# Designing a minibinder against the toxin RelE

The target is the bacterial addiction module toxin RelE.

Target sequence: MINRHCCITRNRRTRIFANRWFAKFAAKEKISDATLADAVHRAESGLIDADLGSGLIKQRLAREGGGKSGGYRTILIFRSGGRAIFVFAFAKSAKANLSAAELKVYRKAARIMLELGDGEIETEVEAGRLVEVKDDEQG

Starting minibinder: MTKEELEELKEKLIEAMFELINKMLAYYNFDGSMGEYKEAAEDFDENDEEVKEAKKEYEEDLEKFLKKMDEYEEALKQ

Folding the sequences together gives this model.
Amino acid sequence: MINRHCCITRNRRTRIFANRWFAKFAAKEKISDATLADAVHRAESGLIDADLGSGLIKQRLAREGGGKSGGYRTILIFRSGGRAIFVFAFAKSAKANLSAAELKVYRKAARIMLELGDGEIETEVEAGRLVEVKDDEQG
Amino acid sequence: MTKEELEELKEKLIEAMFELINKMLAYYNFDGSMGEYKEAAEDFDENDEEVKEAKKEYEEDLEKFLKKMDEYEEALKQ
């Protein structure tokens, strides 16, 4: 069987969200959806700045389009082919890491958020607690 | 625990998780680069007694929330 095979694959695009605070922060700092999507795409390629466990990862935001957004690190909840949820941003000089107590809590939160069904995610979007990040380029 | 009770506990945990994240962000005083805490960031002094107390209270609430999450996880095993 050679090449016909454009058969349907189980390829799922990772849907990308931000919590309400992160979305306001990104808008205020003029961090584009493309910049956020790039961080997720790097994670999908295996390029993760720090794996904090249970789907919680740390990623640097890349500079884009001459912007001066370098110097932020983000914490997001991530599963390739599932969803990514941006939770925090830290200035590079301000906070290096979550505490051990915080990590314990946010690892558990990550597991819950990654196990939610799509309907439950839509409920959080409708309530305004999550905002979907547009990802126009990848596939 | 019934299916309905478990689902309701899950919904409450999701809401409480977002509230905890908001409390964490409200108590953290980064150098103003975190947006809506600009005024607090300008006065931030981690040695200030009020800042120390707020952080202690936040950390205690973190532990309480963790216990509630552990209850949920235990209920899932049943």

All structures and binding effects here are computed rather than measured, and they could be mistaken.

## The binder's loop and flanking helices

Mutant 1 changes aspartate 31 to serine, methionine 34 to phenylalanine and leucine 66 to isoleucine. Asp31 grazes the target, loop residue Met34 rests on target Trp21 and Ala89, and Leu66 in helix 2 meets target Lys104, Val105 and Lys108. Against the reference (the best design so far, initially the start), is this positive, negative or null for affinity?

Prediction: Negative, most likely. Ser31 has no lasting contact, Phe34 moves to target Phe25, and Ile66 keeps only Val105. The lost packing may explain the drop.

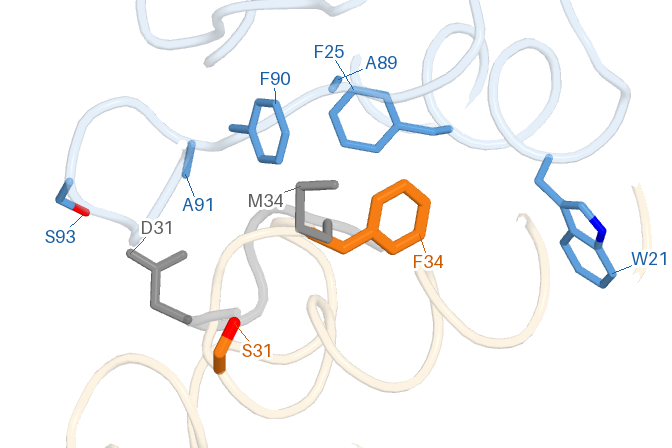
Methionine 34 to phenylalanine and aspartate 31 to serine near target Trp21, Phe25 and Ala89, with old side chains gray, new ones orange and target residues blue. Throughout, dashed lines are the polar contacts of just the one model drawn; only those that persist from model to model count as bonds in the text.

Mutant 2 changes leucine 20 to lysine and leucine 66 to phenylalanine. Leu20 in helix 1 brushes target Val105 and Tyr106, while Leu66 lies against Val105 and neighboring lysines. What happens to binding?

Prediction: Binding probably deteriorates. No reliable complex emerges, so either a charge beside nonpolar residues or an oversized ring could be responsible.

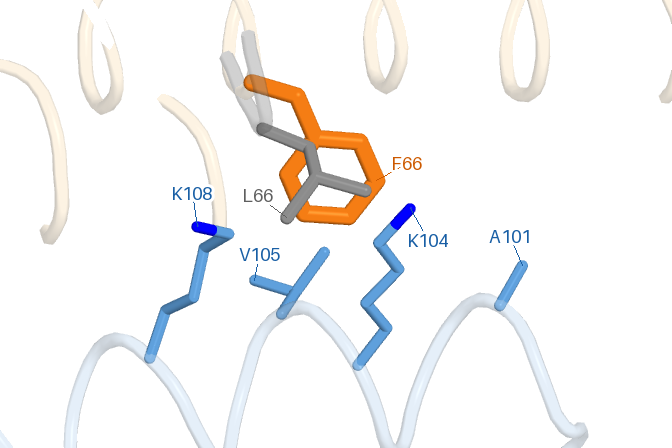
Leucine 66 to phenylalanine near target Lys104, Val105 and Lys108.

Mutant 3 changes methionine 24 to phenylalanine and methionine 34 to asparagine. Met24 touches target Phe88 and Tyr106, and Met34 touches Trp21 and Ala89. How does binding shift, if at all?

Prediction: It shifts downward. Phe24 keeps Phe88 and trades Tyr106 for Leu98 and Glu102, while Asn34 only skims target Lys28. Losing the loop's nonpolar contacts is a plausible cost.

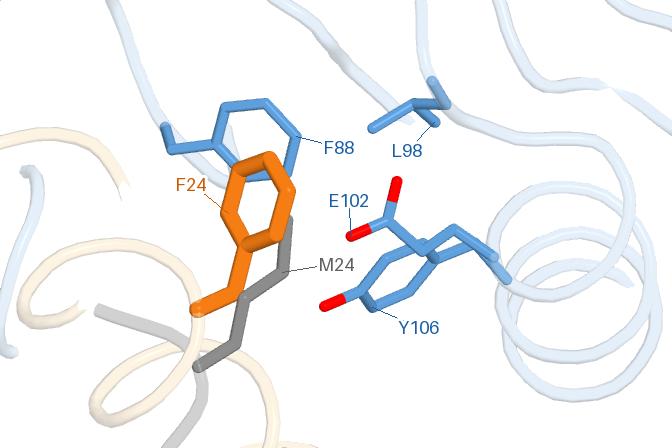
Methionine 24 to phenylalanine near target Phe88, Leu98, Glu102 and Tyr106.

Mutant 4 changes tyrosine 28 to methionine and aspartate 31 to glycine, both late in helix 1. Tyr28 leans on target Lys95 and hydrogen-bonds to Glu102, while Asp31 grazes Ala91 and Ser93. Is binding predicted to strengthen or weaken?

Prediction: It weakens, and the binder's placement becomes uncertain. Methionine cannot replace the hydroxyl's bond, and glycine may loosen the helix.

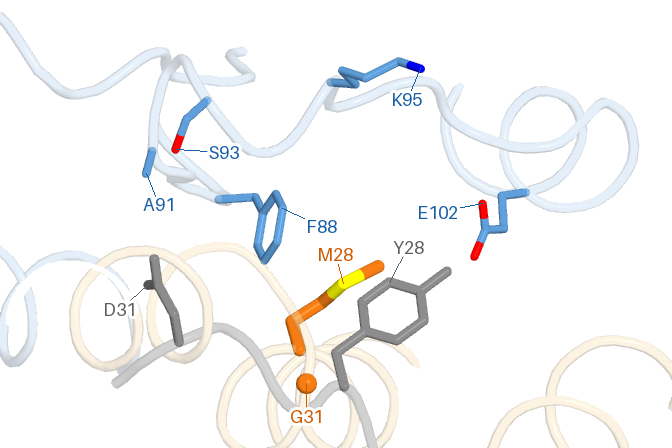
Tyrosine 28 to methionine and aspartate 31 to glycine near target Ala91, Ser93, Lys95 and Glu102.

## Around target Trp21

Mutant 5 changes phenylalanine 18 to isoleucine. This helix 1 ring nestles against target Asn19, Arg129 and Leu130. Is the substitution positive, negative or null for affinity?

Prediction: Strongly negative, most likely, with no dependable binding geometry. A smaller, branched side chain probably cannot fill the ring's space.

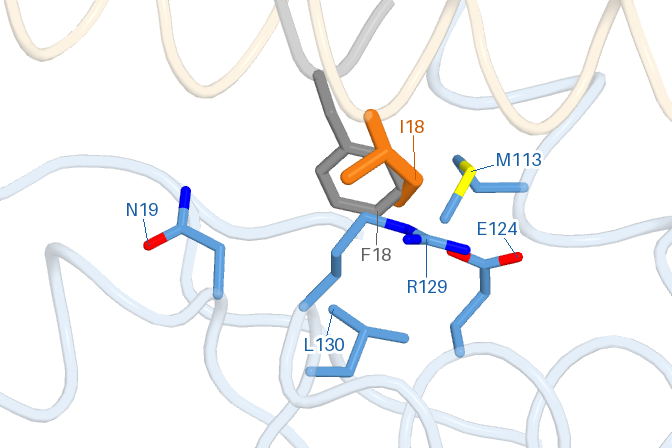
Phenylalanine 18 to isoleucine near target Asn19, Arg129 and Leu130.

Mutant 6 changes leucine 25 to tyrosine. Leu25, in helix 1, sits against target Trp21 and Phe88. What happens to binding?

Prediction: Binding probably improves greatly, and this becomes the reference. Tyr25 keeps both partners, adds Val87 and hydrogen-bonds to the target backbone at Phe22 and Val87. Binder Asn22 also gains a hydrogen bond to Trp21. The larger ring likely fills this aromatic pocket better.

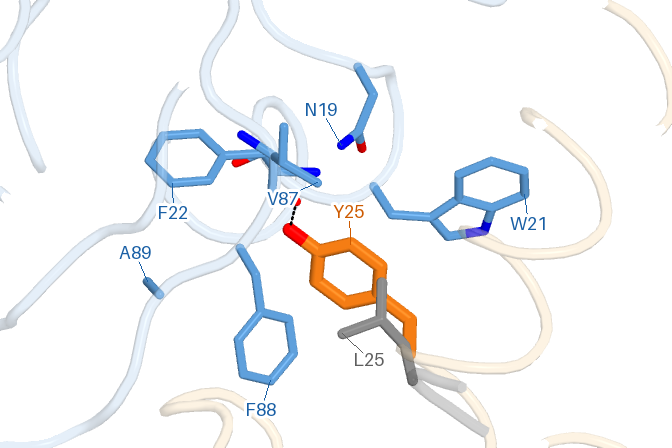
Leucine 25 to tyrosine among target Trp21, Phe22, Val87 and Phe88.

Mutant 7 changes isoleucine 21 to leucine, asparagine 22 to proline and glutamate 73 to serine. Ile21 touches target Val87, Asn22 bonds to Trp21, and Glu73 forms salt bridges with Lys108 and Arg111. How does binding shift?

Prediction: It shifts sharply downward, leaving no trustworthy arrangement. Proline probably disrupts helix 1, and serine cannot form salt bridges, though their effects are inseparable here.

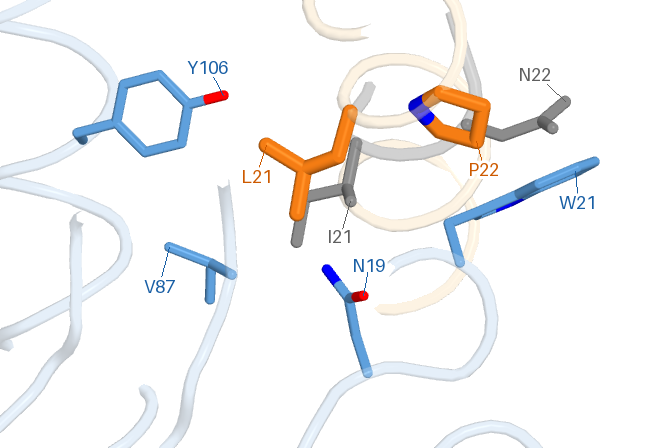
Isoleucine 21 to leucine and asparagine 22 to proline near target Trp21 and Val87.

Mutant 8 changes asparagine 22 to lysine and glutamate 36 to leucine. Asn22 bonds to target Trp21, while Glu36 in the loop just reaches Lys28 and Glu29. Is binding predicted to strengthen or weaken?

Prediction: It strengthens, so both substitutions join the reference. Lys22 lies along Trp21 without the hydrogen bond. Leu36 settles against target Phe25 and Lys28, and its backbone bonds to Lys28. Added nonpolar contact may explain the gain, though neither substitution is tested alone.

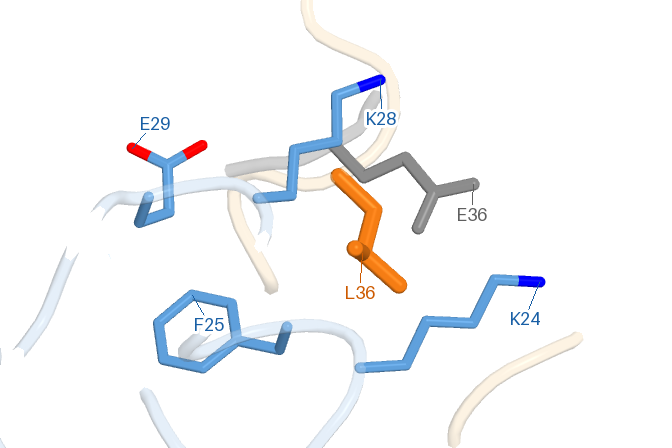
Glutamate 36 to leucine near target Phe25, Lys28 and Glu29.

## Aromatic contacts along both helices

Mutant 9 changes tyrosine 58 to methionine and tyrosine 72 to arginine, both in helix 2. Tyr58 hydrogen-bonds to target Glu102 and Tyr106, and Tyr72 covers Ile112. Is this positive, negative or null for affinity?

Prediction: Strongly negative, most likely. Met58 hardly reaches Glu102, and Arg72 pairs with target Glu115. That salt bridge apparently cannot repay the lost hydrogen bonds and ring packing.

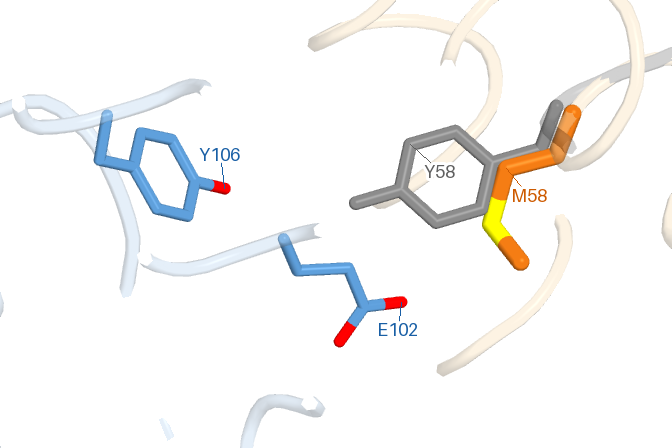
Tyrosine 58 to methionine near target Glu102 and Tyr106.

Mutant 10 changes leucine 13 to valine, tyrosine 25 to phenylalanine and glycine 32 to phenylalanine. Leu13 touches target Ile112, Tyr25 occupies the Trp21 pocket and bonds to the Val87 backbone, and Gly32 skims Ala91. What happens to binding?

Prediction: Binding probably stays level, and the reference stands. Val13 still reaches Ile112, and Phe32 only brushes the target. The binder's Phe25 fills the pocket without a hydroxyl, suggesting that the ring matters more than the hydrogen bond.

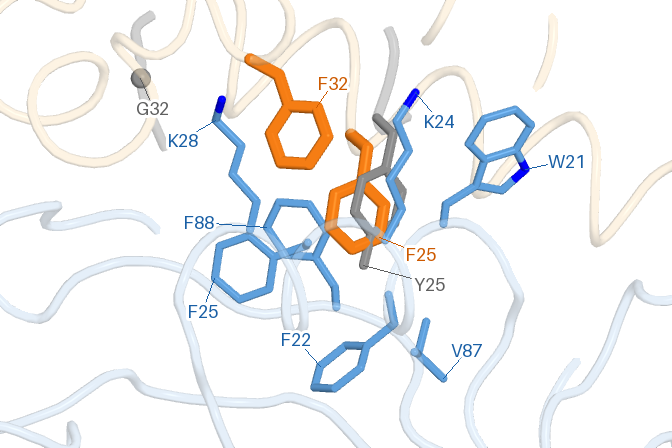
Tyrosine 25 to phenylalanine and glycine 32 to phenylalanine near target Trp21, Phe22, Phe25 and Phe88.

Mutant 11 changes methionine 34 to tryptophan and phenylalanine 65 to histidine. Met34 now only grazes the target, around Phe25 and Phe88, while Phe65 in helix 2 presses on Val105 and Ala109. How does binding shift?

Prediction: It shifts downward. Trp34 finds no stable partner, and His65 scarcely meets Val105. A smaller, polar ring probably suits that nonpolar patch less well.

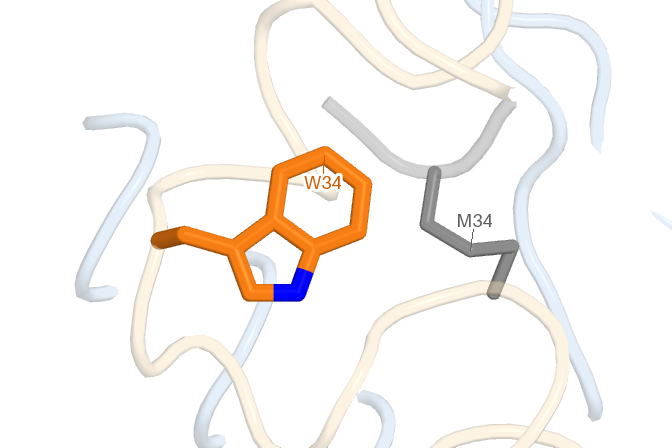
Methionine 34 to tryptophan, with the old binder laid onto the new pose and no target residue close enough to draw.

Mutant 12 changes phenylalanine 18 to leucine and leucine 20 to phenylalanine. Phe18 contacts target Asn19, Trp21, Glu124, Arg129 and Leu130, and Leu20 contacts Tyr106. Is binding predicted to strengthen or weaken?

Prediction: It weakens greatly, and the binder shifts position. Leu18 loses Glu124 and Leu130 while gaining a backbone bond to Trp21, and Phe20 moves to Val105. Together with mutant 5, this suggests that position 18 needs its ring, though Phe20 may contribute.

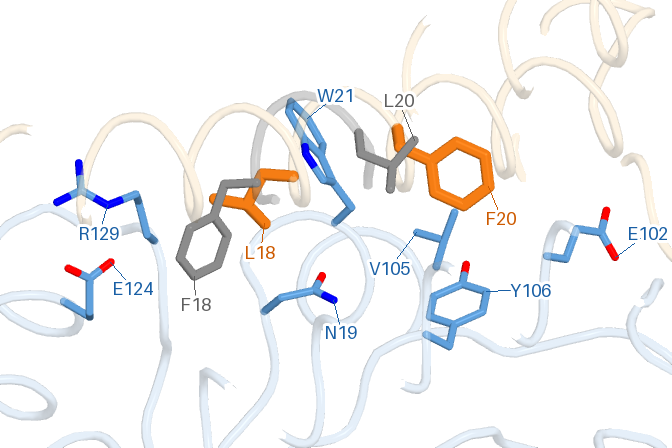
Phenylalanine 18 to leucine and leucine 20 to phenylalanine near target Trp21, Val105, Tyr106, Glu124 and Arg129.

## Around target Phe88 and Tyr106

Mutant 13 changes only leucine 20, which rests on target Tyr106, to methionine. Is this positive, negative or null for affinity?

Prediction: Null, most likely, so the reference is unchanged. Met20 touches both Val105 and Tyr106, but contacts elsewhere come and go. One medium-sized nonpolar side chain seems as good as the other.

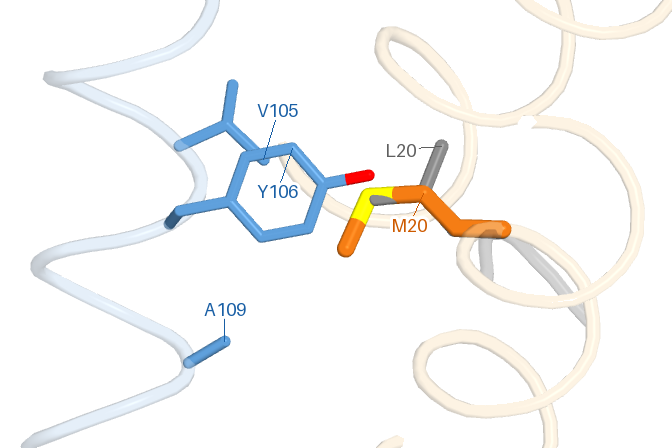
Leucine 20 to methionine near target Val105 and Tyr106.

Mutant 14 changes leucine 20 to methionine, methionine 24 to tryptophan and methionine 69 to phenylalanine. Leu20 meets target Tyr106, Met24 meets Phe88 and Tyr106, and Met69 in helix 2 meets Lys108 and Ile112. What happens to binding?

Prediction: Binding probably improves, and all three enter the reference. Met20 adds Val105, Trp24 lies against Phe88 and Phe90, and Phe69 keeps its predecessor's partners. Since Met20 alone makes little difference, the gain likely involves the broader surface of one or both new rings.

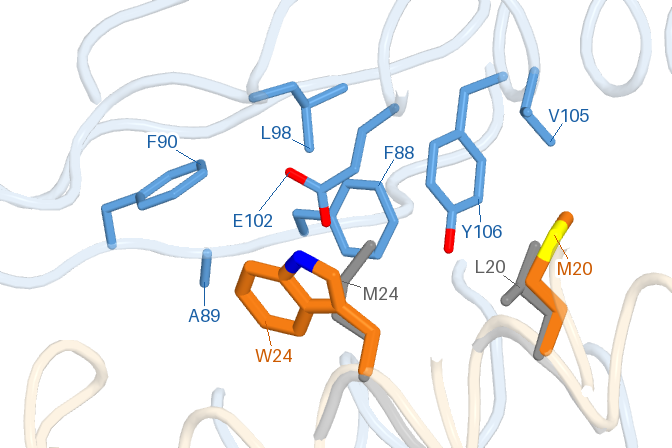
Methionine 24 to tryptophan and leucine 20 to methionine near target Phe88, Phe90, Val105 and Tyr106.

Mutant 15 changes tyrosine 58 to glutamate and tyrosine 72 to arginine. Tyr58 bonds to target Glu102 and Tyr106, and Tyr72 leans on Ile112. How does binding shift?

Prediction: It shifts steeply downward, with no convincing complex. Glu58 may be repelled by Glu102, but mutant 9 also carries Arg72, so the loss cannot be assigned to either position.

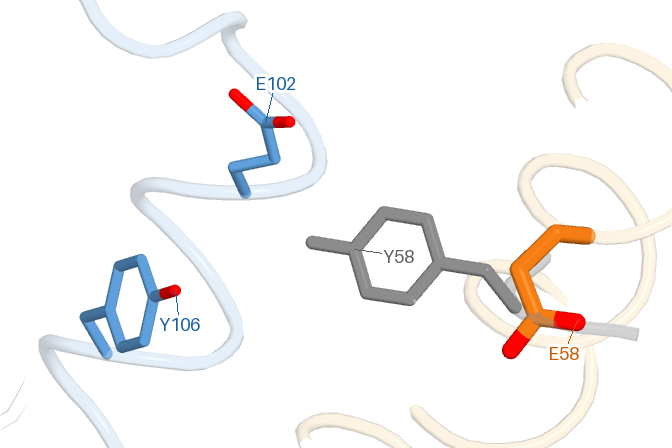
Tyrosine 58 to glutamate near target Glu102 and Tyr106.

Mutant 16 changes methionine 17 to aspartate, tryptophan 24 to tyrosine and tyrosine 37 to alanine. Met17 sits against target Ala109 and Met113, Trp24 against Phe88 and Phe90, and loop residue Tyr37 has no lasting partner. Is binding predicted to strengthen or weaken?

Prediction: It weakens greatly, and the docking becomes unreliable. Burying aspartate against a nonpolar surface is a likely cause, though the other substitutions may matter too.

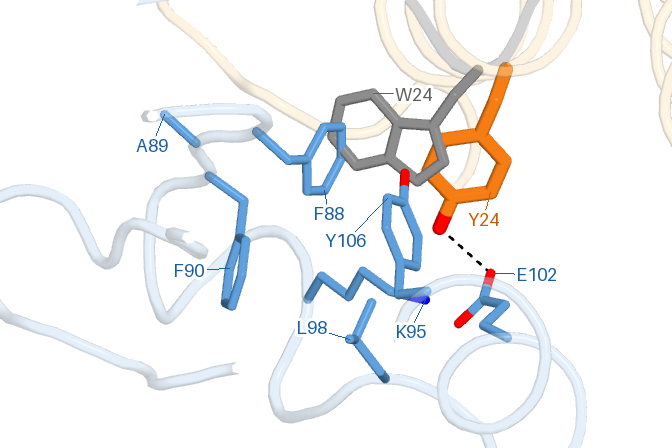
Tryptophan 24 to tyrosine near target Phe88 and Phe90.

Mutant 17 changes isoleucine 21 to valine. Ile21 touches target Trp21 and Val87. Is this positive, negative or null for affinity?

Prediction: Null, most likely, and Ile21 stays. Val21 keeps Val87 and swaps Trp21 for Phe88, so a slightly smaller branched side chain seems to fit.

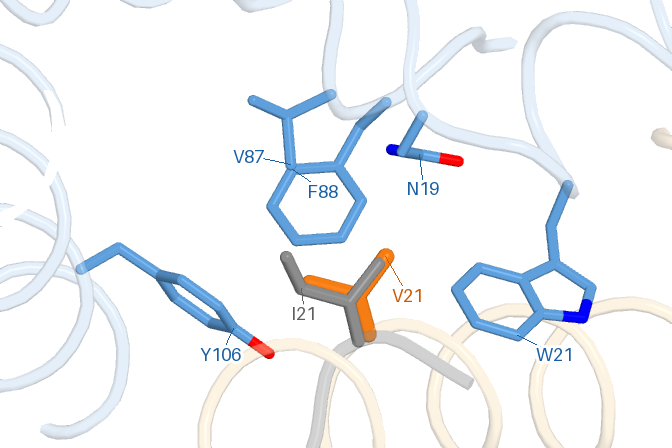
Isoleucine 21 to valine near target Trp21, Val87 and Phe88.

## What RelE wants from a binder

The best design is mutant 14, predicted to bind far better than the start, with a confidently modelled interface. It carries Met20, Lys22, Trp24, Tyr25, Leu36 and Phe69.

Final sequence: MTKEELEELKEKLIEAMFEMIKKWYAYYNFDGSMGLYKEAAEDFDENDEEVKEAKKEYEEDLEKFLKKFDEYEEALKQ

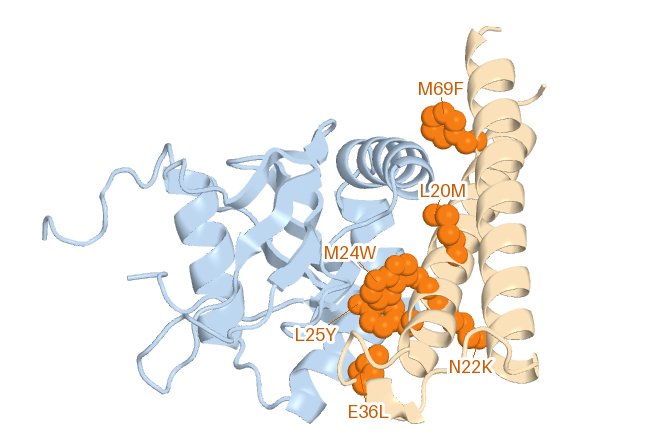
The whole final complex, with the target pale blue, the binder pale orange and side chains that differ from the start as orange spheres.

The predictions favor aromatic rings on helix 1. The clearest cases are Phe18, beside target Arg129 and Leu130, and tyrosine or probably phenylalanine at 25, beside target Trp21 and Phe88. Binder position 20 accepts leucine or methionine, and position 21 isoleucine or valine.

The remaining preferences come from combined substitutions and are less certain. The predictions favor Met17 against target Ala109 and Met113, Trp24 against Phe88 and Phe90, and Lys22 together with Leu36. On helix 2, they favor Tyr58 bonding to target Glu102 and Tyr106, with Phe65, Leu66, Phe69 and Tyr72 covering the target helix from Val105 to Ile112.

They disfavor replacing the rings at binder positions 18, 28, 58, 65 or 72, putting charges against nonpolar patches, and placing proline inside helix 1. Every mutant that replaces Met34 is also predicted to bind worse, although each carries other changes.